The target is an archaeal redoxin family protein.

Target sequence: MLKRRRFLEGVVASALCLPRKAYANSFRLPDLEGFNEDGKATRLSEYYGNPILAHAWGAYCPPCIADIPFLNNLEQYIRVLGLYDMAGDDLNTARKKIKEIKEKQKHHAPNILLPTVSLLQLNRAYVEQTKERFLAIPTYFLLTKDAECIYIHKTNLTVEKETKKLQRKITKLQK

Starting binder sequence: MLLTKEDIIKELEEVDEDIEELLDILMEYVKELQEAGKATWDEARDFVLREIKYRKEWRKEREK

Predicted complex (target, then binder):
């Protein structure tokens, strides 16, 4: 069994060559394939239609867990969707882990439980777009109703100044 | 010793374009883990086969 915590840290991409003069200032997440919390197959595009704050996270990630109370507050203003890293667990184990966390944190937002290959696809797209070395978690993607990612929030929600910037972008998007 | 694409293919019944695309992604990732000393050959093999199993389960569920 691979140690999941490190696989997202080890991916390196040459996204630094992205064109400067793209006419579209938007980024689209890959249509990530996974399972919903009932264990049924789903994909990211099935959640489109309204603005979404999507977050990449996992049970092994203490900063991700610490963000949940702040994320619960944001649910009043925007649909929240978790992009949950199964981290090599089988589906039933992943479902159990996420259920326990949601019960403890009183978190109600839906999640897509992602096999590792889906997270690798997300990481590849992220690196190509941002020129960073890898996708770290937690990371938040602000999606329009047309599924365009207009903002990537790279800090914990516990950092008030940065979270206020995110809140302003959510408010502007919801007008 | 690095896991090869051929090591996985011989354990699979059939490899279509969908599985081959996944395999290319997975093989690149586990190569990096093995070169960094973060995965044994057996751990890499088990990981790749598990991810392929998830993809097959996903496709089966979508066909219902």
């Amino acid at each position: 069994m691979l140690k999941r915590r490190r696989f997202l840290e080890g991916v390196v991409a040459s996204a630094l060559c992205l064109p400067r003069k793209a006419y579209a200032n938007s980024f689209r997440l890959p249509d990530l394939e996974g399972f919903n919390e009932d264990g049924k197959a789903t994909r990211l595009s099935e959640y489109y239609g309204n603005p979404i704050l999507a977050h990449a996270w996992g049970a092994y990630c203490p900063p991700c867990i610490a963000d949940i109370p702040f994320l619960n507050n944001l649910e009043q203003y925007i649909r929240v969707l978790g992009l949950y890293d199964m981290a090599g667990d089988d589906l039933n184990t992943a479902r159990k882990k996420i259920k326990e966390i949601k019960e403890k944190q009183k978190h109600h937002a839906p999640n897509i439980l992602l096999p590792t290959v889906s997270l690798l696809q997300l990481n590849r797209a992220y690196v190509e777009q941002t020129k960073e070395r890898f996708l770290a978690i937690p990371t938040y993607f602000l999606l329009t109703k047309d599924a365009e990612c207009i903002y990537i929030h790279k800090t914990n929600l516990t950092v008030e100044k940065e979270t206020k910037k995110l809140q302003r972008k959510i408010t502007k998007l919801q007008k | 010793m690095l896991l090869t694409k051929e090591d996985i293919i011989k354990e699979l019944e059939e490899v279509d374009e969908d599985i081959e695309e996944l395999l290319d992604i997975l093989m690149e990732y586990v190569k990096e883990l093995q070169e960094a000393g973060k995965a044994t050959w057996d751990e890499a093999r088990d990981f790749v086969l598990r991810e392929i199993k998830y993809r097959k389960e996903w496709r089966k569920e979508r066909e219902k």

All structures and binding outcomes here are computer predictions, not measurements.

The first trial makes E32D in the binder's second helix, and the predicted hold on the target is about unchanged. E32 only grazes target G10, V11 and V12, and the shorter aspartate has no lasting contact, so there seems little to lose here. The starting design stays in place.

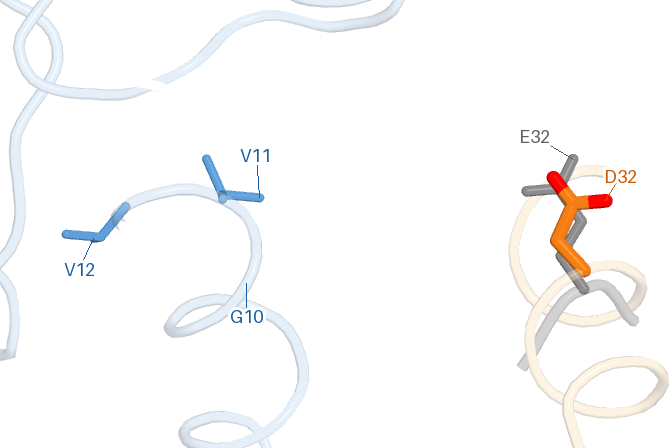
E32D beside target G10, V11 and V12, with the old side chain gray, the new one orange and target residues blue. Here and below, any dashes link polar atoms that lie close in one sampled model; the description keeps to bonds found in a majority of the models.

Computationally, the binder carrying D7Q, in the first helix, binds comparably to the starting design. Neither side chain engages the target, which probably explains why removing the charge matters little. The substitution is not kept.

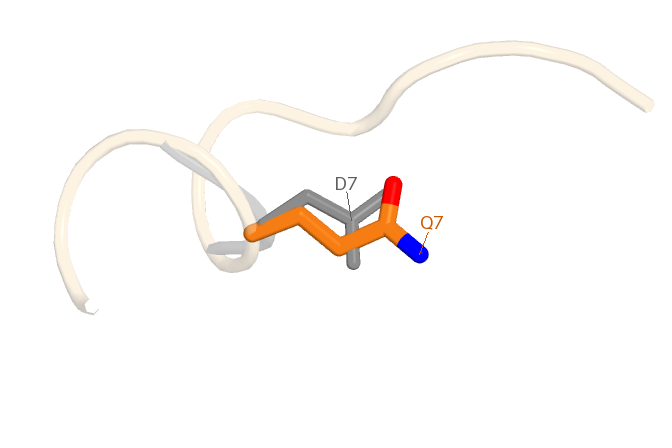
D7Q, with no target residue close enough to be drawn.

The next trial pairs W58K/R62N in the third helix, and the variant is predicted to bind far more weakly, with no reliable pose. W58 had lain against target E33, G34, F35 and A41 through R43, hydrogen bonding to the backbone of G34 and T42, while R62 formed a salt bridge with target E46. Lysine is a poor substitute for a broad ring on these strands, but the two losses cannot be separated. Both are discarded.

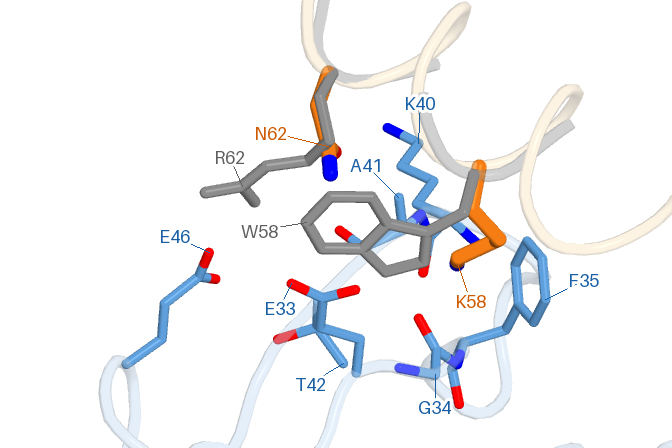
W58K/R62N laid onto the earlier design's pose, near target E33, G34, F35, A41 and E46.

With E32D/E61Q in place, the binder is predicted to outperform the starting design. E61 simply rested on target A41, whereas Q61 hydrogen bonds to the backbone of target G39 and A41 and packs against K40 and A41. Because E32D alone made no difference, the gain probably comes from glutamine, whose amide can donate hydrogen bonds as a charged glutamate cannot. Both substitutions carry forward as the best design so far.

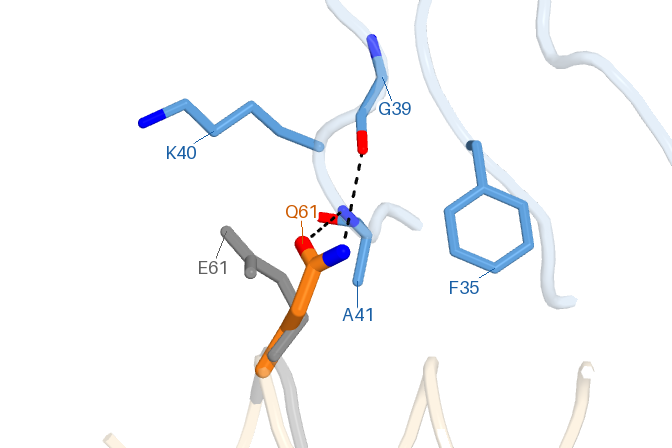
E61Q beside target F35, G39, K40 and A41.

The Y54S/R62G variant's modelled binding falls far below that of the best design so far, and its placement becomes uncertain. Y54 had packed against target F35, M86, D90 and P115 and hydrogen bonded to the backbone of D89 and L91. Serine offers little nonpolar surface in its place, while glycine removes the salt bridge to target E46 and may loosen the helix. Either could be responsible, and neither is kept.

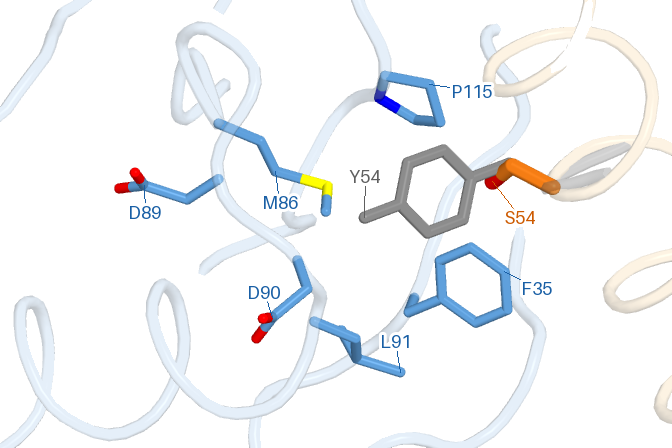
Y54S laid onto the earlier design's pose, near target F35, M86, D89, D90, L91 and P115.

In the R55Q/E57D variant, the predicted hold on the target is weaker. The salt bridge from R55 to target E33 becomes a hydrogen bond, and the shorter D57 no longer reaches target F35. Binder Q61 also slips off target K40. Lost charge pairing and lost packing are both plausible causes, and the pair is dropped.

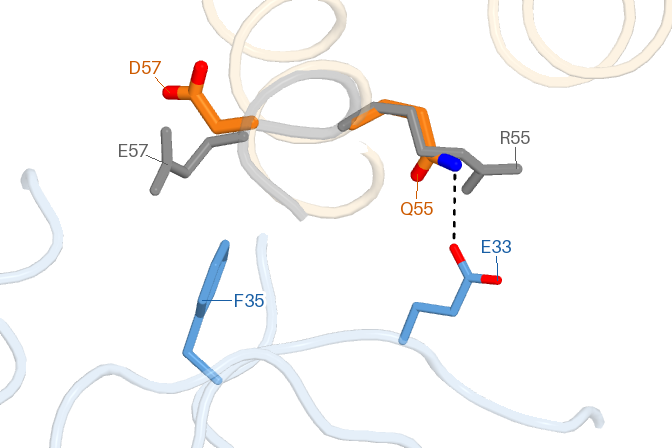
R55Q/E57D beside target E33 and F35.

Computationally, the binder carrying D24N/Y54V compares favorably with the best design so far. Position 24, in the second helix, has no steady contact before or after. V54 gives up the tyrosine's hydrogen bonds but still packs on target F35 and P115. Binder F47 and R50 now reach target G88, although I25 loses contacts near target L120. A compact hydrophobic residue may let the third helix settle differently, but removing the charge at 24 could also contribute. Both are carried forward.

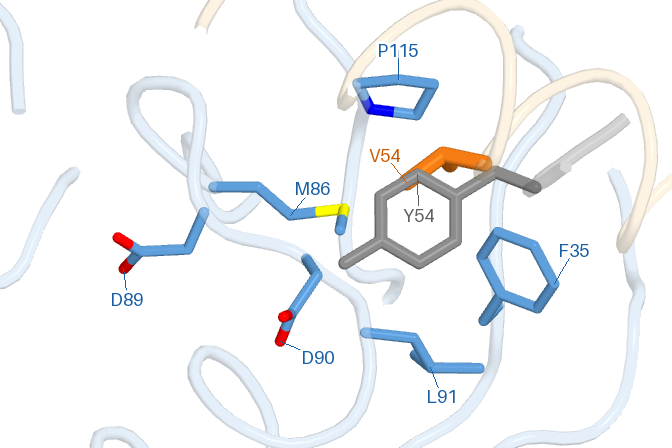
Y54V among target F35, M86, D89, D90, L91 and P115.

Set against this new best design, L33F/F47Y is predicted to bind about the same. Binder position 33 moves from target L2 to R5, while Y47 retains the packing on target L2, G88 and T116 and adds a hydrogen bond to T116. That bond may only repay the cost of taking a hydroxyl out of water. The pair is not adopted.

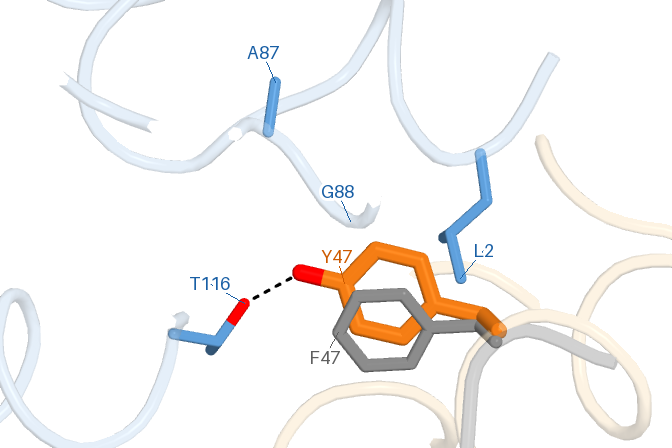
F47Y beside target L2, A87, G88 and T116.

With R62M in place, the binder matches the best design so far in the prediction. Methionine still packs on target A41, but loses both the salt bridge to E46 and the like-charge proximity to R43. Those effects may cancel, and the salt bridge appears dispensable, which points toward positions 58 and 54 in the earlier pairs that changed R62. Arginine stays.

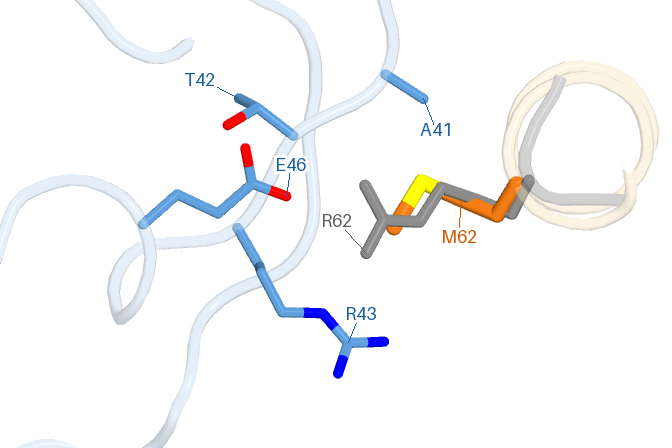
R62M beside target A41, T42, R43 and E46.

The E51F variant's computed binding is far poorer than that of the best design so far, with no dependable pose. E51, in the third helix, had packed against target T116 and hydrogen bonded to both its side chain and its backbone. Phenylalanine cannot make those bonds and probably leaves these polar groups without a partner. It is rejected.

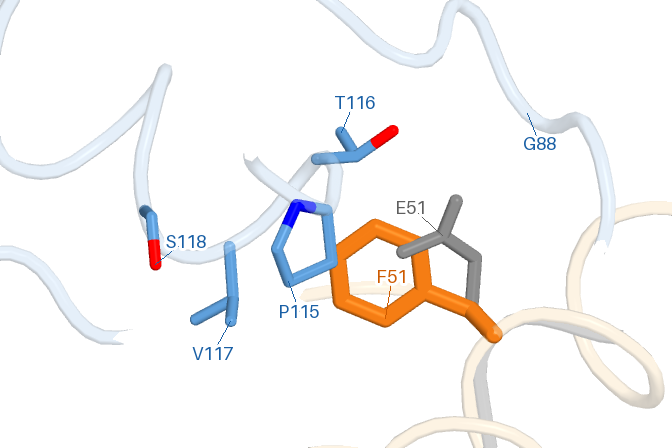
E51F laid onto the earlier design's pose, near target G88, P115, T116, V117 and S118.

In the E51L/E57W variant, the predicted hold on the target is much weaker, and again no pose can be trusted. Leucine is closer to glutamate in size but equally unable to hydrogen bond to target T116. That would fit the E51F result, although a bulky tryptophan where E57 rested on target F35 may add to the loss. Neither is retained.

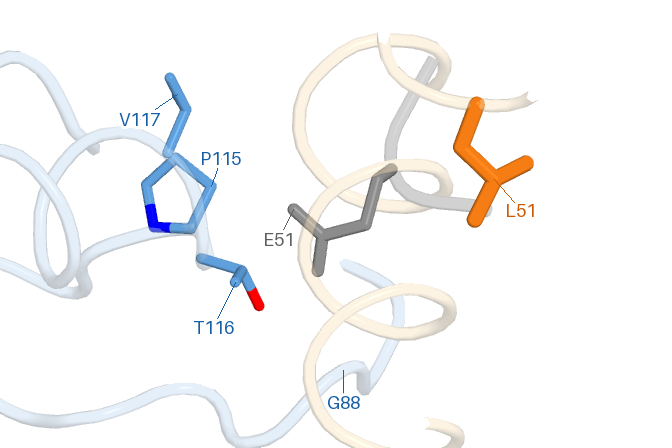
E51L laid onto the earlier design's pose, near target G88, P115, T116 and V117.

Computationally, the binder carrying L22N, in the second helix, binds better than the best design so far. Asparagine packs on target V117 just as leucine did, while binder L26 gains contact with target T116 and V117, and binder F47 with target R4. A small shift in seating may be involved, but the contacts do not show why a polar residue is preferred here. L22N is carried forward.

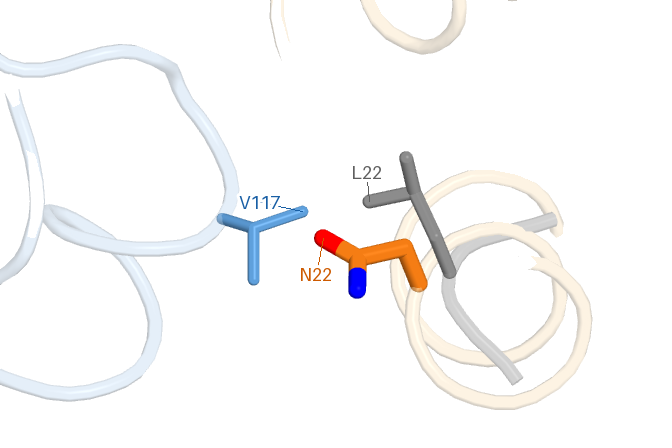
L22N beside target V117.

For R50K/V54L, the prediction is that the variant and the best design so far bind about equally. K50 keeps the hydrogen bond to the backbone of target G88 but loses arginine's packing on D90. L54 stays on target P115 and trades F35 for M86. Each position seems to tolerate a chemically similar residue, and the design is left as it was.

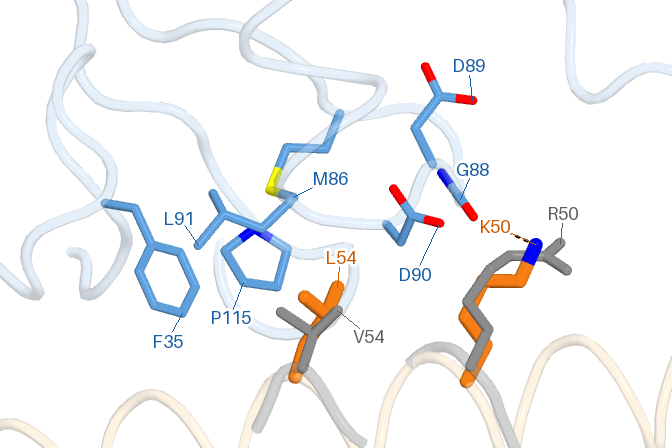
R50K/V54L near target F35, M86, G88, D90 and P115.

With A39D/E57V in place, the binder is expected to perform on a par with the best design so far. Binder A39, in the loop before the third helix, had no steady contact, while D39 forms salt bridges with target K3 and R5. V57 packs on target F35 as glutamate did. The new charge pairs may be too exposed to water to add much, and the substitutions are not kept.

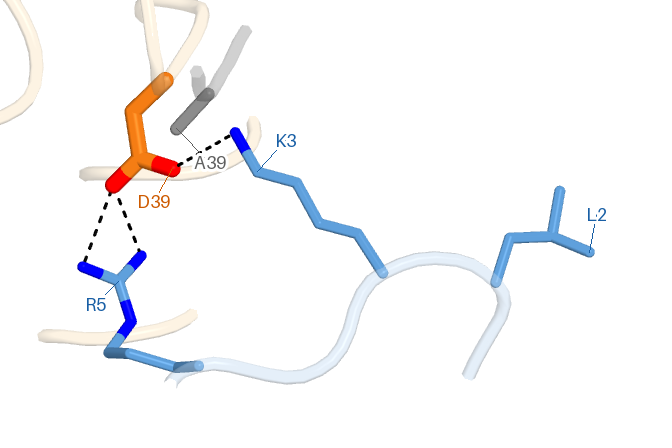
A39D beside target L2, K3 and R5.

The E51A/R55P variant's predicted binding falls far short of the best design so far, without a credible pose. Alanine cannot supply the hydrogen bonds to target T116, and proline removes the salt bridge to target E33 and is likely to distort the helix. The result fits a need for E51, though proline alone might be enough to cause it. Both are discarded.

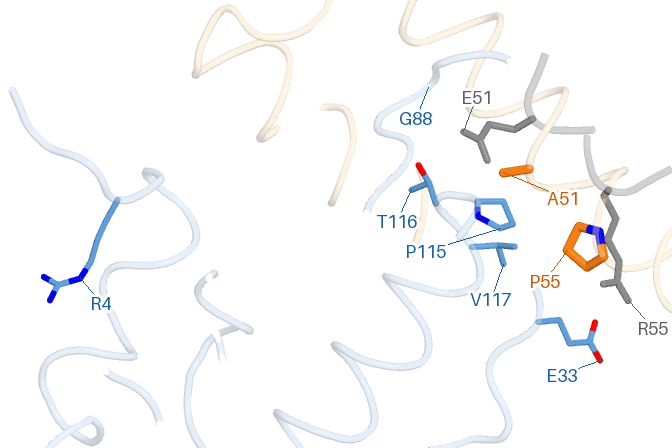
E51A/R55P near target R4, E33, G88, P115, T116 and V117.

In the Y29Q variant, the modelled hold on the target is far weaker, and the binder has no reliable placement. From the second helix, Y29 had packed against target R4, F7, T116 and L120 and hydrogen bonded to the backbone of R4 and R5. Glutamine can also hydrogen bond, so the loss probably reflects the reach and broad packing surface of the ring. Tyrosine stays.

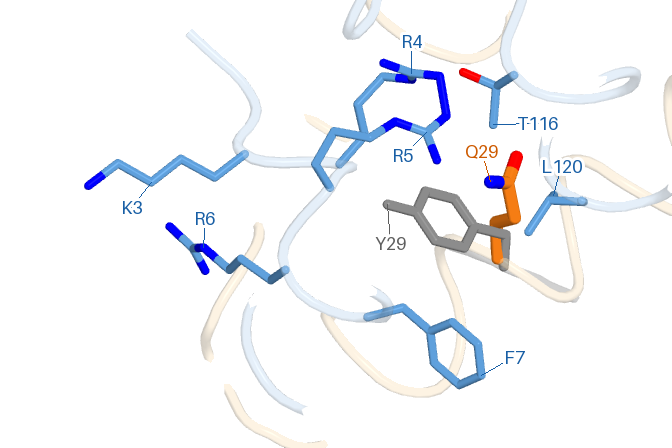
Y29Q laid onto the earlier design's pose, near target R4, R5, F7, T116 and L120.

Computationally, the binder carrying E57I/W58S compares unfavorably with the best design so far. I57 still packs on target F35, but S58 touches only F35, giving up the tryptophan's other packing and its backbone hydrogen bonds. Binder R62 finds new bonds to target E33 and T42, evidently without making up the difference. Since the similar E57V was tolerated alongside A39D, W58S is the likelier cause. The pair is dropped.

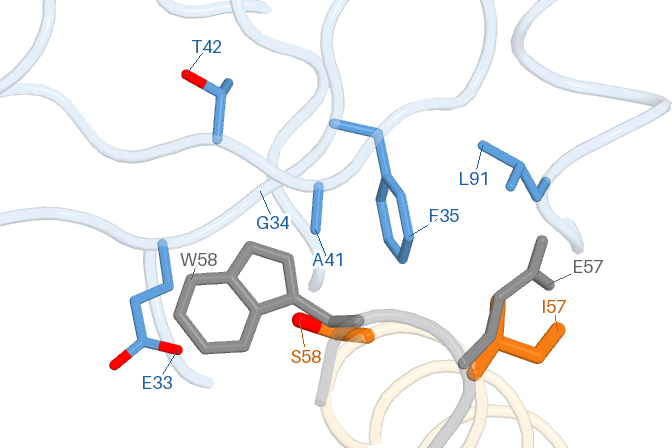
E57I/W58S near target E33, G34, F35, A41 and T42.

The best design overall carries L22N/D24N/E32D/Y54V/E61Q. It is predicted to bind far better than the starting design, and its modelled interface is a confident one.

Final binder sequence: MLLTKEDIIKELEEVDEDIEENLNILMEYVKDLQEAGKATWDEARDFVLREIKVRKEWRKQREK

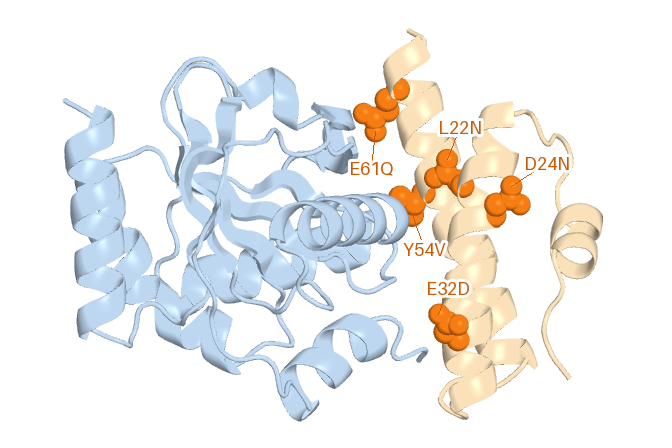
The whole final complex, with the target pale blue, the binder pale orange and side chains that differ from the start as orange spheres.

The predictions favor a binder whose second and third helices meet around target T116 and V117, with the third continuing across the strands at E33 to R43. The firmest requirements, each supported by a single substitution, are binder E51, hydrogen bonding to target T116, and binder Y29, packing near target F7 and L120 while bonding to the backbone of R4 and R5. Along the strands, they favor a large aromatic, W58, and a neutral amide, Q61, both bonding to the target's backbone.

Binder position 54 appears to suit a hydrophobic side chain against target P115, with valine or leucine sufficient. Asparagine is preferred to leucine at 22, for unclear reasons. Evidence from paired substitutions also supports keeping R55 opposite target E33 and a residue at 57 that reaches target F35. The predictions argue against nonpolar residues at 51, losing the ring at 29 or 58, and, less certainly, serine at 54 or proline and glycine in the third helix. Salt bridges from binder positions 39 and 62 bring no evident predicted benefit.